# Designing a nanobody against a head-tail connector protein

The target is a head-tail connector protein from Nitrobacteraceae.

Target sequence: MPIVVVTPPTVFPVSRADAKKHLHAEEFADDDVYIDGLIAAATGHMDGPAGSLGRAIMPQVLEWRGDSFGFCDIRLAFPPVVNIVSVKYDDEDGAEQIVPGTDYRLVGQPGMPRVALTYGASWPQVMSQSEAVRVRYNAGYPDAASVPAPIKQAILLLVGHWYANREAVVVGSTVAELPLAVRGLLFPFQSLA

Starting nanobody, numbered sequentially rather than by an antibody scheme: QVQLVETGGGLVQPGGSLKLSCAASGSISSFQMIGWYRQAPGKQRELVATMVGETLTLSEDSVKGRFTISRDNAKNTVYLQMNSLKPEDTAVYYCNARDVDLFATFYWGQGTQVTVSS

Predicted complex (target, then binder):
Amino acid sequence: MPIVVVTPPTVFPVSRADAKKHLHAEEFADDDVYIDGLIAAATGHMDGPAGSLGRAIMPQVLEWRGDSFGFCDIRLAFPPVVNIVSVKYDDEDGAEQIVPGTDYRLVGQPGMPRVALTYGASWPQVMSQSEAVRVRYNAGYPDAASVPAPIKQAILLLVGHWYANREAVVVGSTVAELPLAVRGLLFPFQSLA
Amino acid sequence: QVQLVETGGGLVQPGGSLKLSCAASGSISSFQMIGWYRQAPGKQRELVATMVGETLTLSEDSVKGRFTISRDNAKNTVYLQMNSLKPEDTAVYYCNARDVDLFATFYWGQGTQVTVSS
Repeated sequence: MPIVVVTPPTVFPVSRADAKKHLHAEEFADDDVYIDGLIAAATGHMDGPAGSLGRAIMPQVLEWRGDSFGFCDIRLAFPPVVNIVSVKYDDEDGAEQIVPGTDYRLVGQPGMPRVALTYGASWPQVMSQSEAVRVRYNAGYPDAASVPAPIKQAILLLVGHWYANREAVVVGSTVAELPLAVRGLLFPFQSLA
Repeated sequence: QVQLVETGGGLVQPGGSLKLSCAASGSISSFQMIGWYRQAPGKQRELVATMVGETLTLSEDSVKGRFTISRDNAKNTVYLQMNSLKPEDTAVYYCNARDVDLFATFYWGQGTQVTVSS
């Protein structure tokens, strides 16, 4: 089932100042906008549904969309999952309805976040159509300080690599060691999305 | 392989406008970072404006408010609208694209000359 980004992150895990310190570029501003772009590109490689990590890094609002509530708990991708914003569905007449918050709960934290029914509750009847059920949730670490250090270091390694090679159009001079170092830092955080 | 072709350069008087186009031979929606650089005689190539992902745009302070980057995914083309041109903007303008891959394949165009002189 696809996960849709409702509200993308507005902040990055690594600041310009931190990147400039890593790059030894603190004493001049000529590359500041370029460095911002590199931070954004490196973050976009990892963060959220558009990234390769399978995690939400910076705070964002995501939405799981399904055809029905199904028979099992609804698994929410891109941990860390913070809370459920809403559970909505199209009723049999096609009108959008809201499941009361008392009828479900977030369980399986932190490893396997899922939406489950509370005891005695049942899912309502749903219109037979694509994406008739929508679960909106908050995801990501609360701020840059809360982002695990290995993720921030992986971003800095990518930024550093790209910064050092910004003018080189060198075919066939790929350094395999950088991908291994980045992959090693990120391995504990990989999630099946 | 993706090829990038810049067009729209030329000679213009101070205060004038030009619109640069960067046409890609393949889809631009897969690029993590695509944008415009320029190189004046005797200077290093510098970033002018870039798009990161689909919606984030960044511009150098010296061109902010005067230059606008945009894209047309259906035409696989990135644009640079340059207004209020100054002699300091004289340079060869290059399009550059970077893939989302960890090995970050770089694609450069051949460049288009922009000359701002009275």

Nothing here is measured: every structure and every effect on binding is a computed prediction.

## CDR2 and the base of CDR3

The first variant is L56S, in the binder's CDR2, where the leucine only grazes target F12 and A40. The replacement likely makes the nanobody a much looser binder than the parent sequence, meaning the design currently being built on. No reliable bound pose emerges. Such light contacts hardly explain the loss, though the leucine may support the loop's own shape.

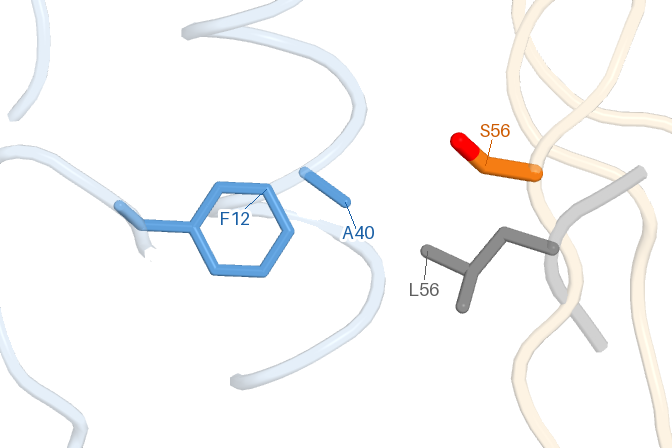
L56S near target F12 and A40, with the old side chain in gray, the new one in orange and target residues in blue. These views use one predicted model apiece and draw its polar contacts as dashes; only those that persist from model to model count as bonds in the text.

Next is R98W in CDR3, where the arginine hydrogen-bonds to target Y34 and lies against it. The prediction is a large regression from the parent sequence, and the binder cannot be placed with confidence. A rigid indole probably does not fit where a flexible chain does.

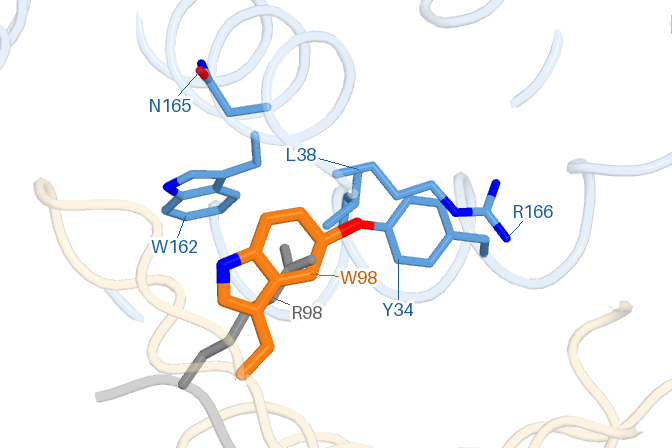
R98W with target Y34, L38, W162, N165 and R166.

The following variant pairs L58W in CDR2 with F106N in CDR3. Binder L58 rests on target D36, while F106 brushes N165, A168 and V169. Interaction with the target is expected to be strongly disfavoured, and the pose becomes uncertain. Added bulk at 58, the lost ring at 106, or both could be responsible.

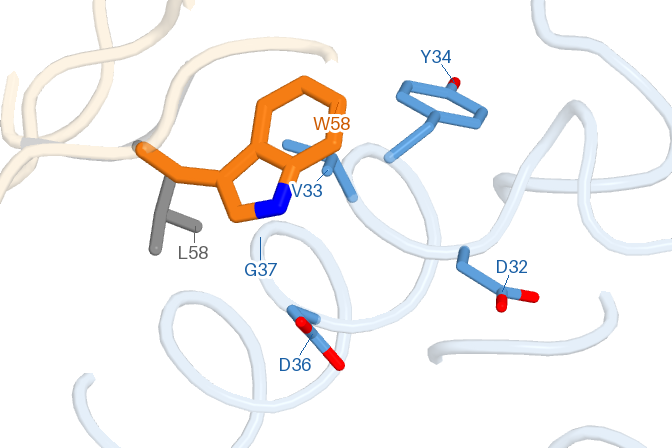
L58W, laid onto the parent's pose, with target V33, Y34, D36 and G37.

L58Y changes that same leucine, the one against target D36, on its own. Incorporating it is predicted to reduce affinity sharply, again with no dependable pose. An aromatic ring may be too large this close to the target helix.

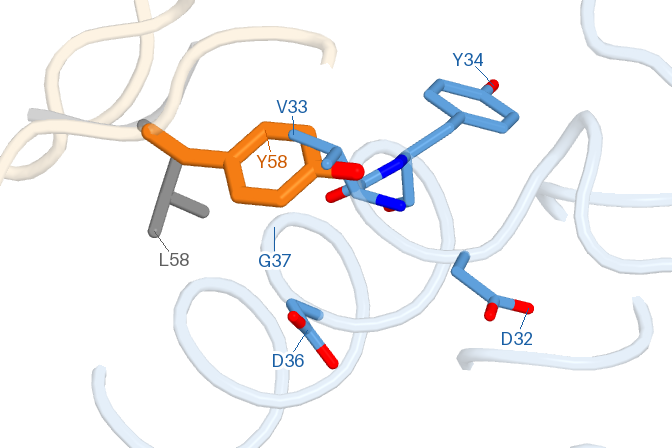
L58Y, laid onto the parent's pose, with target V33, Y34, D36 and G37.

L58V puts a smaller residue at the D36 contact. With the parent sequence as the baseline, it greatly lowers predicted affinity and yields no convincing complex. Valine is shorter and branches next to the backbone, so it may not reach. With larger and smaller residues both faring badly, the site seems to need leucine's particular shape. The starting design remains the parent.

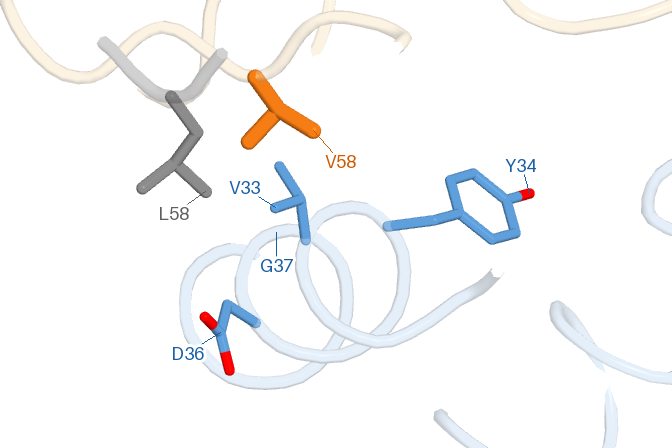
L58V with target V33, Y34, D36 and G37.

## CDR3 around target Y34 and W162

R98L removes the binder arginine that bonds to and leans on target Y34. Its computed effect on binding is positive, and it becomes the parent sequence. L98 sits against target W162, binder F106 joins it there, and binder T105 meets target V170. Here, nonpolar packing around the tryptophan apparently outweighs the lost hydrogen bond.

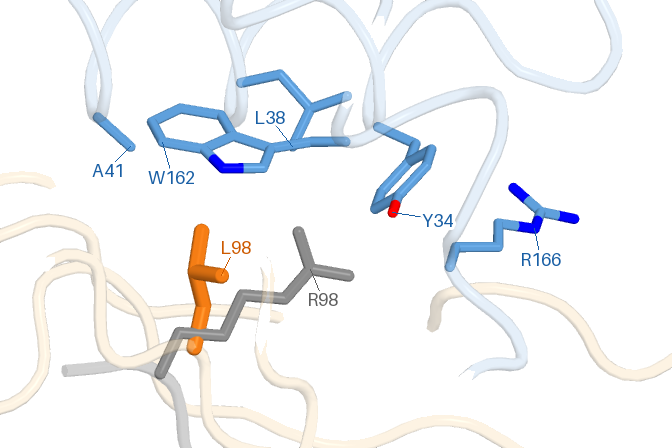
R98L with target Y34, L38, A41, W162 and R166.

D101L replaces a CDR3 aspartate that has no persistent contact with the target. It likely makes the binder neither tighter nor looser, and is not kept. The leucine finds no steady partner either, which would explain why removing the charge matters so little in this setting.

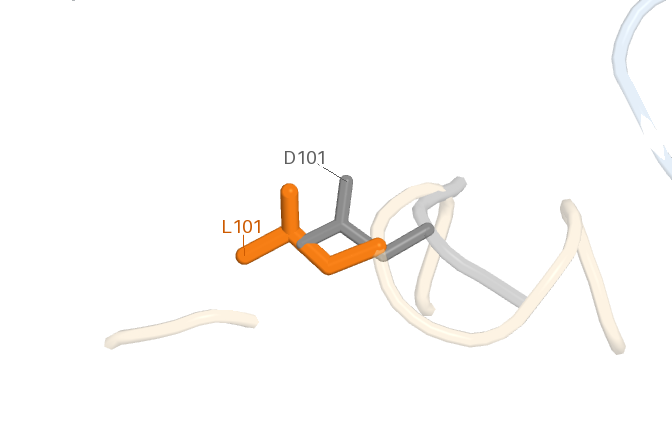
D101L, with no target residue close enough to draw.

Now L98W comes with T105M, changing the binder residues that lie against target W162 and V170, respectively. The pair is modelled as a large step back from the parent sequence, without a trustworthy pose. Both variants carrying W98 have lost their pose, which suggests crowding, but the methionine's share is unknown.

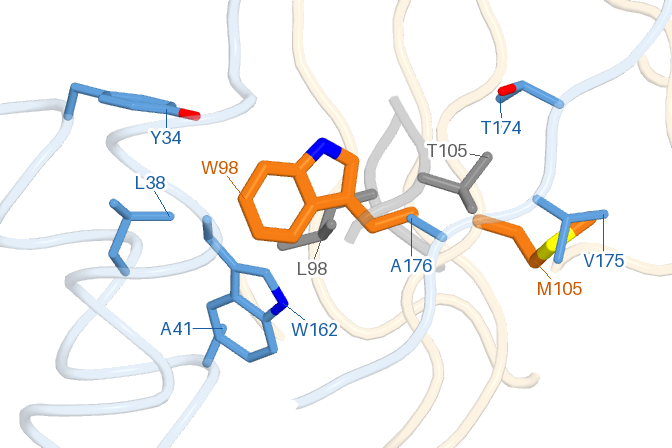
L98W and T105M with target Y34, L38, W162, T174 and V175.

L98Q and V100I go in together. Binder L98 touches target W162, and V100 touches both H45 and W162. Binding is predicted to be disfavoured, so the parent stays. Q98 hydrogen-bonds to Y34 but leaves W162, and I100 keeps W162 while exchanging H45 for A41. Binder M33 gains target L38 and A41, whereas T105 loses V170. The new contacts seemingly fail to repay the lost packing, though neither replacement can be blamed alone.

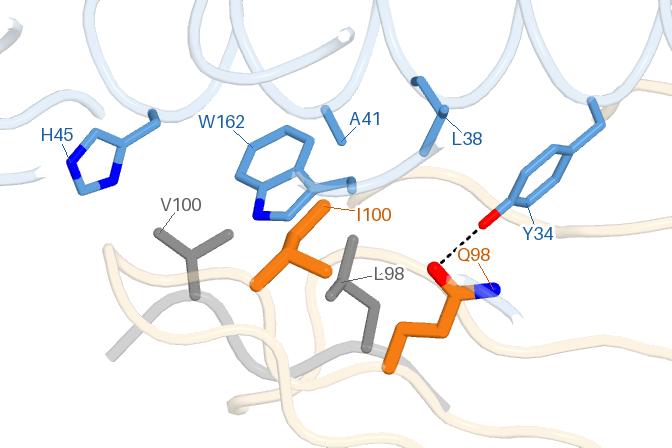
L98Q and V100I with target Y34, L38, A41, H45 and W162.

## CDR1 and the CDR3 flanks

Q32N in CDR1 is combined with A104Q in CDR3. Binder Q32 just reaches target A41, and A104 by now only skims H161 and W162. Incorporating the pair is expected to boost affinity, and both are carried forward. N32 lightly touches A41 and H45, while Q104 has no lasting contact. These faint changes do not explain the gain or show which replacement supplies it.

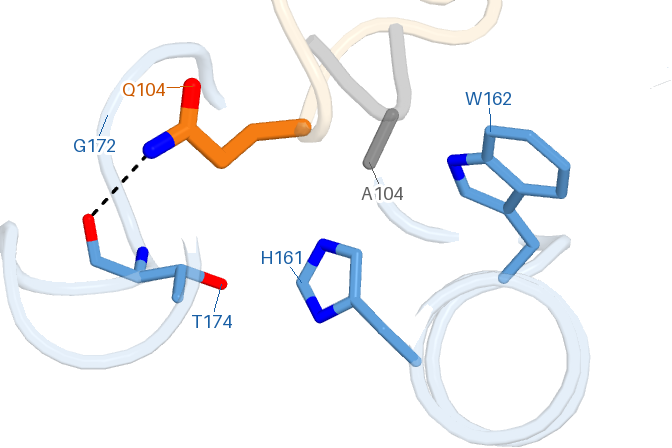
A104Q with target H161, W162, G172 and T174.

The next variant has L98P and V100S, at the binder residues that cover target W162 and, in V100's case, H45 too. Against the parent sequence, predicted affinity falls steeply and no credible pose remains. Proline removes a backbone NH and may distort the base of the loop, while serine gives up nonpolar surface. Either could undo the packing.

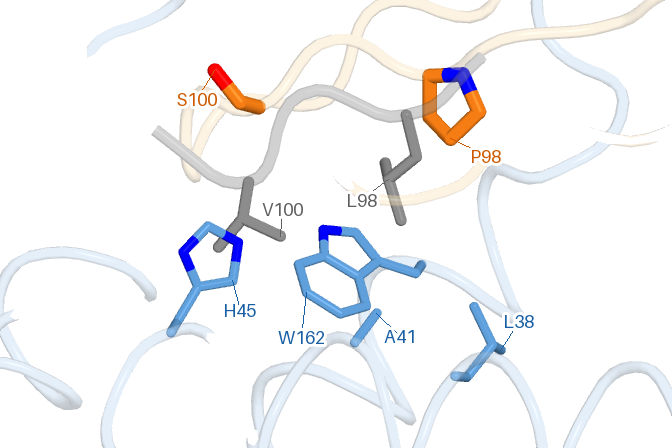
L98P and V100S with target L38, A41, H45 and W162.

L98R restores the original arginine in place of the binder leucine on target W162. The modelled effect on binding is negative, and leucine is retained. R98 only grazes target Y34 and R166, without its former hydrogen bond. Binder V100 also loses H45, and F106 loses W162 and N165. In this version of the loop, arginine appears to loosen its neighbours without securing a hold of its own.

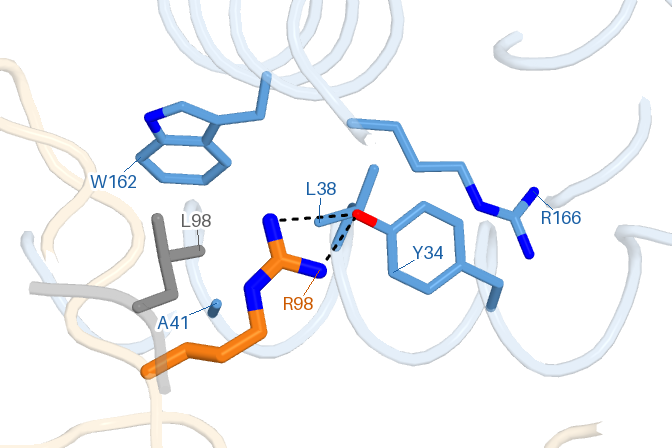
L98R with target Y34, L38, A41, W162 and R166.

## The CDR3 tip and target H45

F103P replaces a phenylalanine at the tip of CDR3 that rests on target P179. It likely makes the nanobody a tighter binder, and the variant becomes the parent sequence. P103 has only a glancing contact with target V175, so contacts do not account for the improvement. Proline restricts the backbone and may hold the loop in a suitable turn.

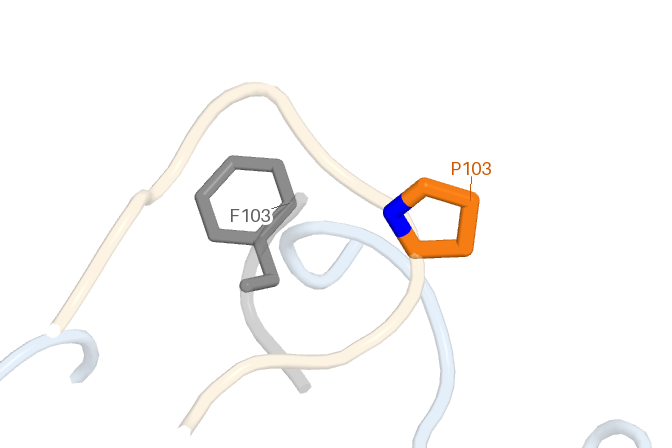
F103P, with the old binder laid onto the new pose and no target residue close enough to draw.

L98R and D101L are now tried together. Binder L98 lies on target W162, and D101 at this stage brushes H45. The prediction is an improvement on the parent sequence, and both are kept. R98 hydrogen-bonds to Y34 while also packing against W162, and L101 settles on H45 and V182. Binder N32 gains hydrogen bonds to H45 and the A41 backbone, and M33 reaches L38, although V100 loses H45 and F106 loses N165.

Separately, on earlier parents, L98R was predicted to hurt and D101L to do nothing. They may need each other, or the loop containing P103 may position them differently. These variants cannot tell the two explanations apart.

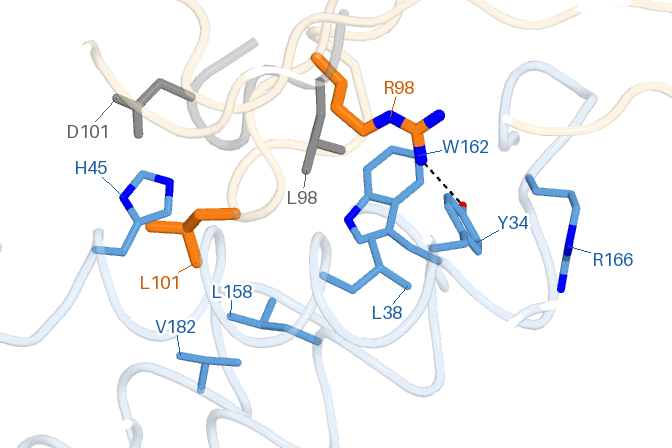
L98R and D101L with target Y34, H45, W162 and V182.

D99L and L102R change two more CDR3 residues. Binder D99 hydrogen-bonds to target H45, and L102 lightly touches W162. Interaction is expected to be heavily disfavoured, with no reliable pose, and neither replacement is kept. Leucine cannot make the aspartate's hydrogen bond, and arginine brings a charge near a largely nonpolar patch, so either may be at fault.

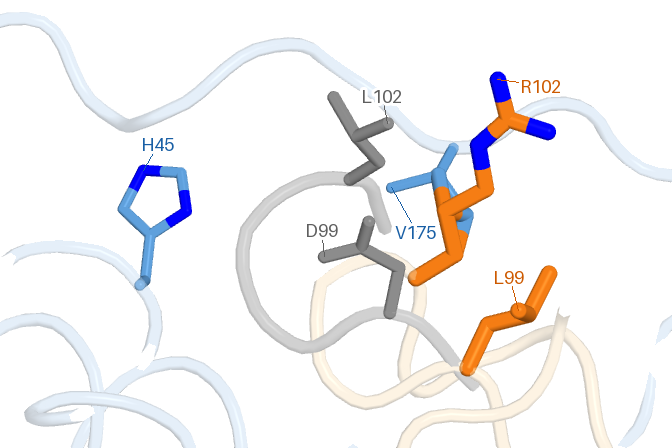
D99L and L102R with target H45 and V175.

## The whole interface

The best design overall carries Q32N, D101L, F103P and A104Q, with position 98 back at arginine. It is predicted to bind far better than the starting nanobody, in a confidently modelled pose.

Final sequence: QVQLVETGGGLVQPGGSLKLSCAASGSISSFNMIGWYRQAPGKQRELVATMVGETLTLSEDSVKGRFTISRDNAKNTVYLQMNSLKPEDTAVYYCNARDVLLPQTFYWGQGTQVTVSS

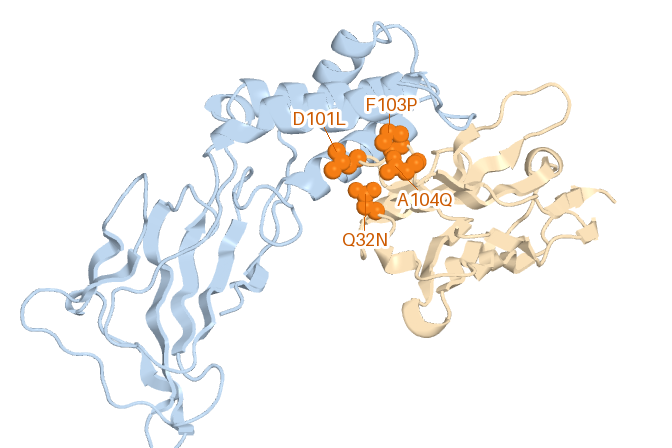
The final complex, with the target in pale blue, the binder in pale orange and side chains that differ from the start as orange spheres.

The predictions favour a binder that covers the target helix running from V33 to H45 with closely fitting, mostly nonpolar side chains. Binder M33, L47 and V52 do much of this, helped by framework Y37 and E60, though none of these was varied. Leucine is the preferred residue at both 56 and 58.

CDR3 should surround target W162, as R98, V100, P103 and F106 do in the final model. There, P103 also lies against V175, L178 and P179, and F106 against E167 to V169, while framework W108 hydrogen-bonds to the E167 backbone. Position 98 does well with a side chain that packs on W162: leucine, or arginine where the loop also lets it bond to Y34. Target H45 is best served by hydrogen-bonding partners at binder 32 and 99, with a leucine at 101 bridging to V182.

The predictions argue against serine at 56, aromatics or valine at 58, and tryptophan at 98. The pairs L98P with V100S, L98Q with V100I, and D99L with L102R are also disfavoured, though only as pairs. CDR3 replacements are best judged in the loop that will carry them, because their predicted effects change with their neighbours.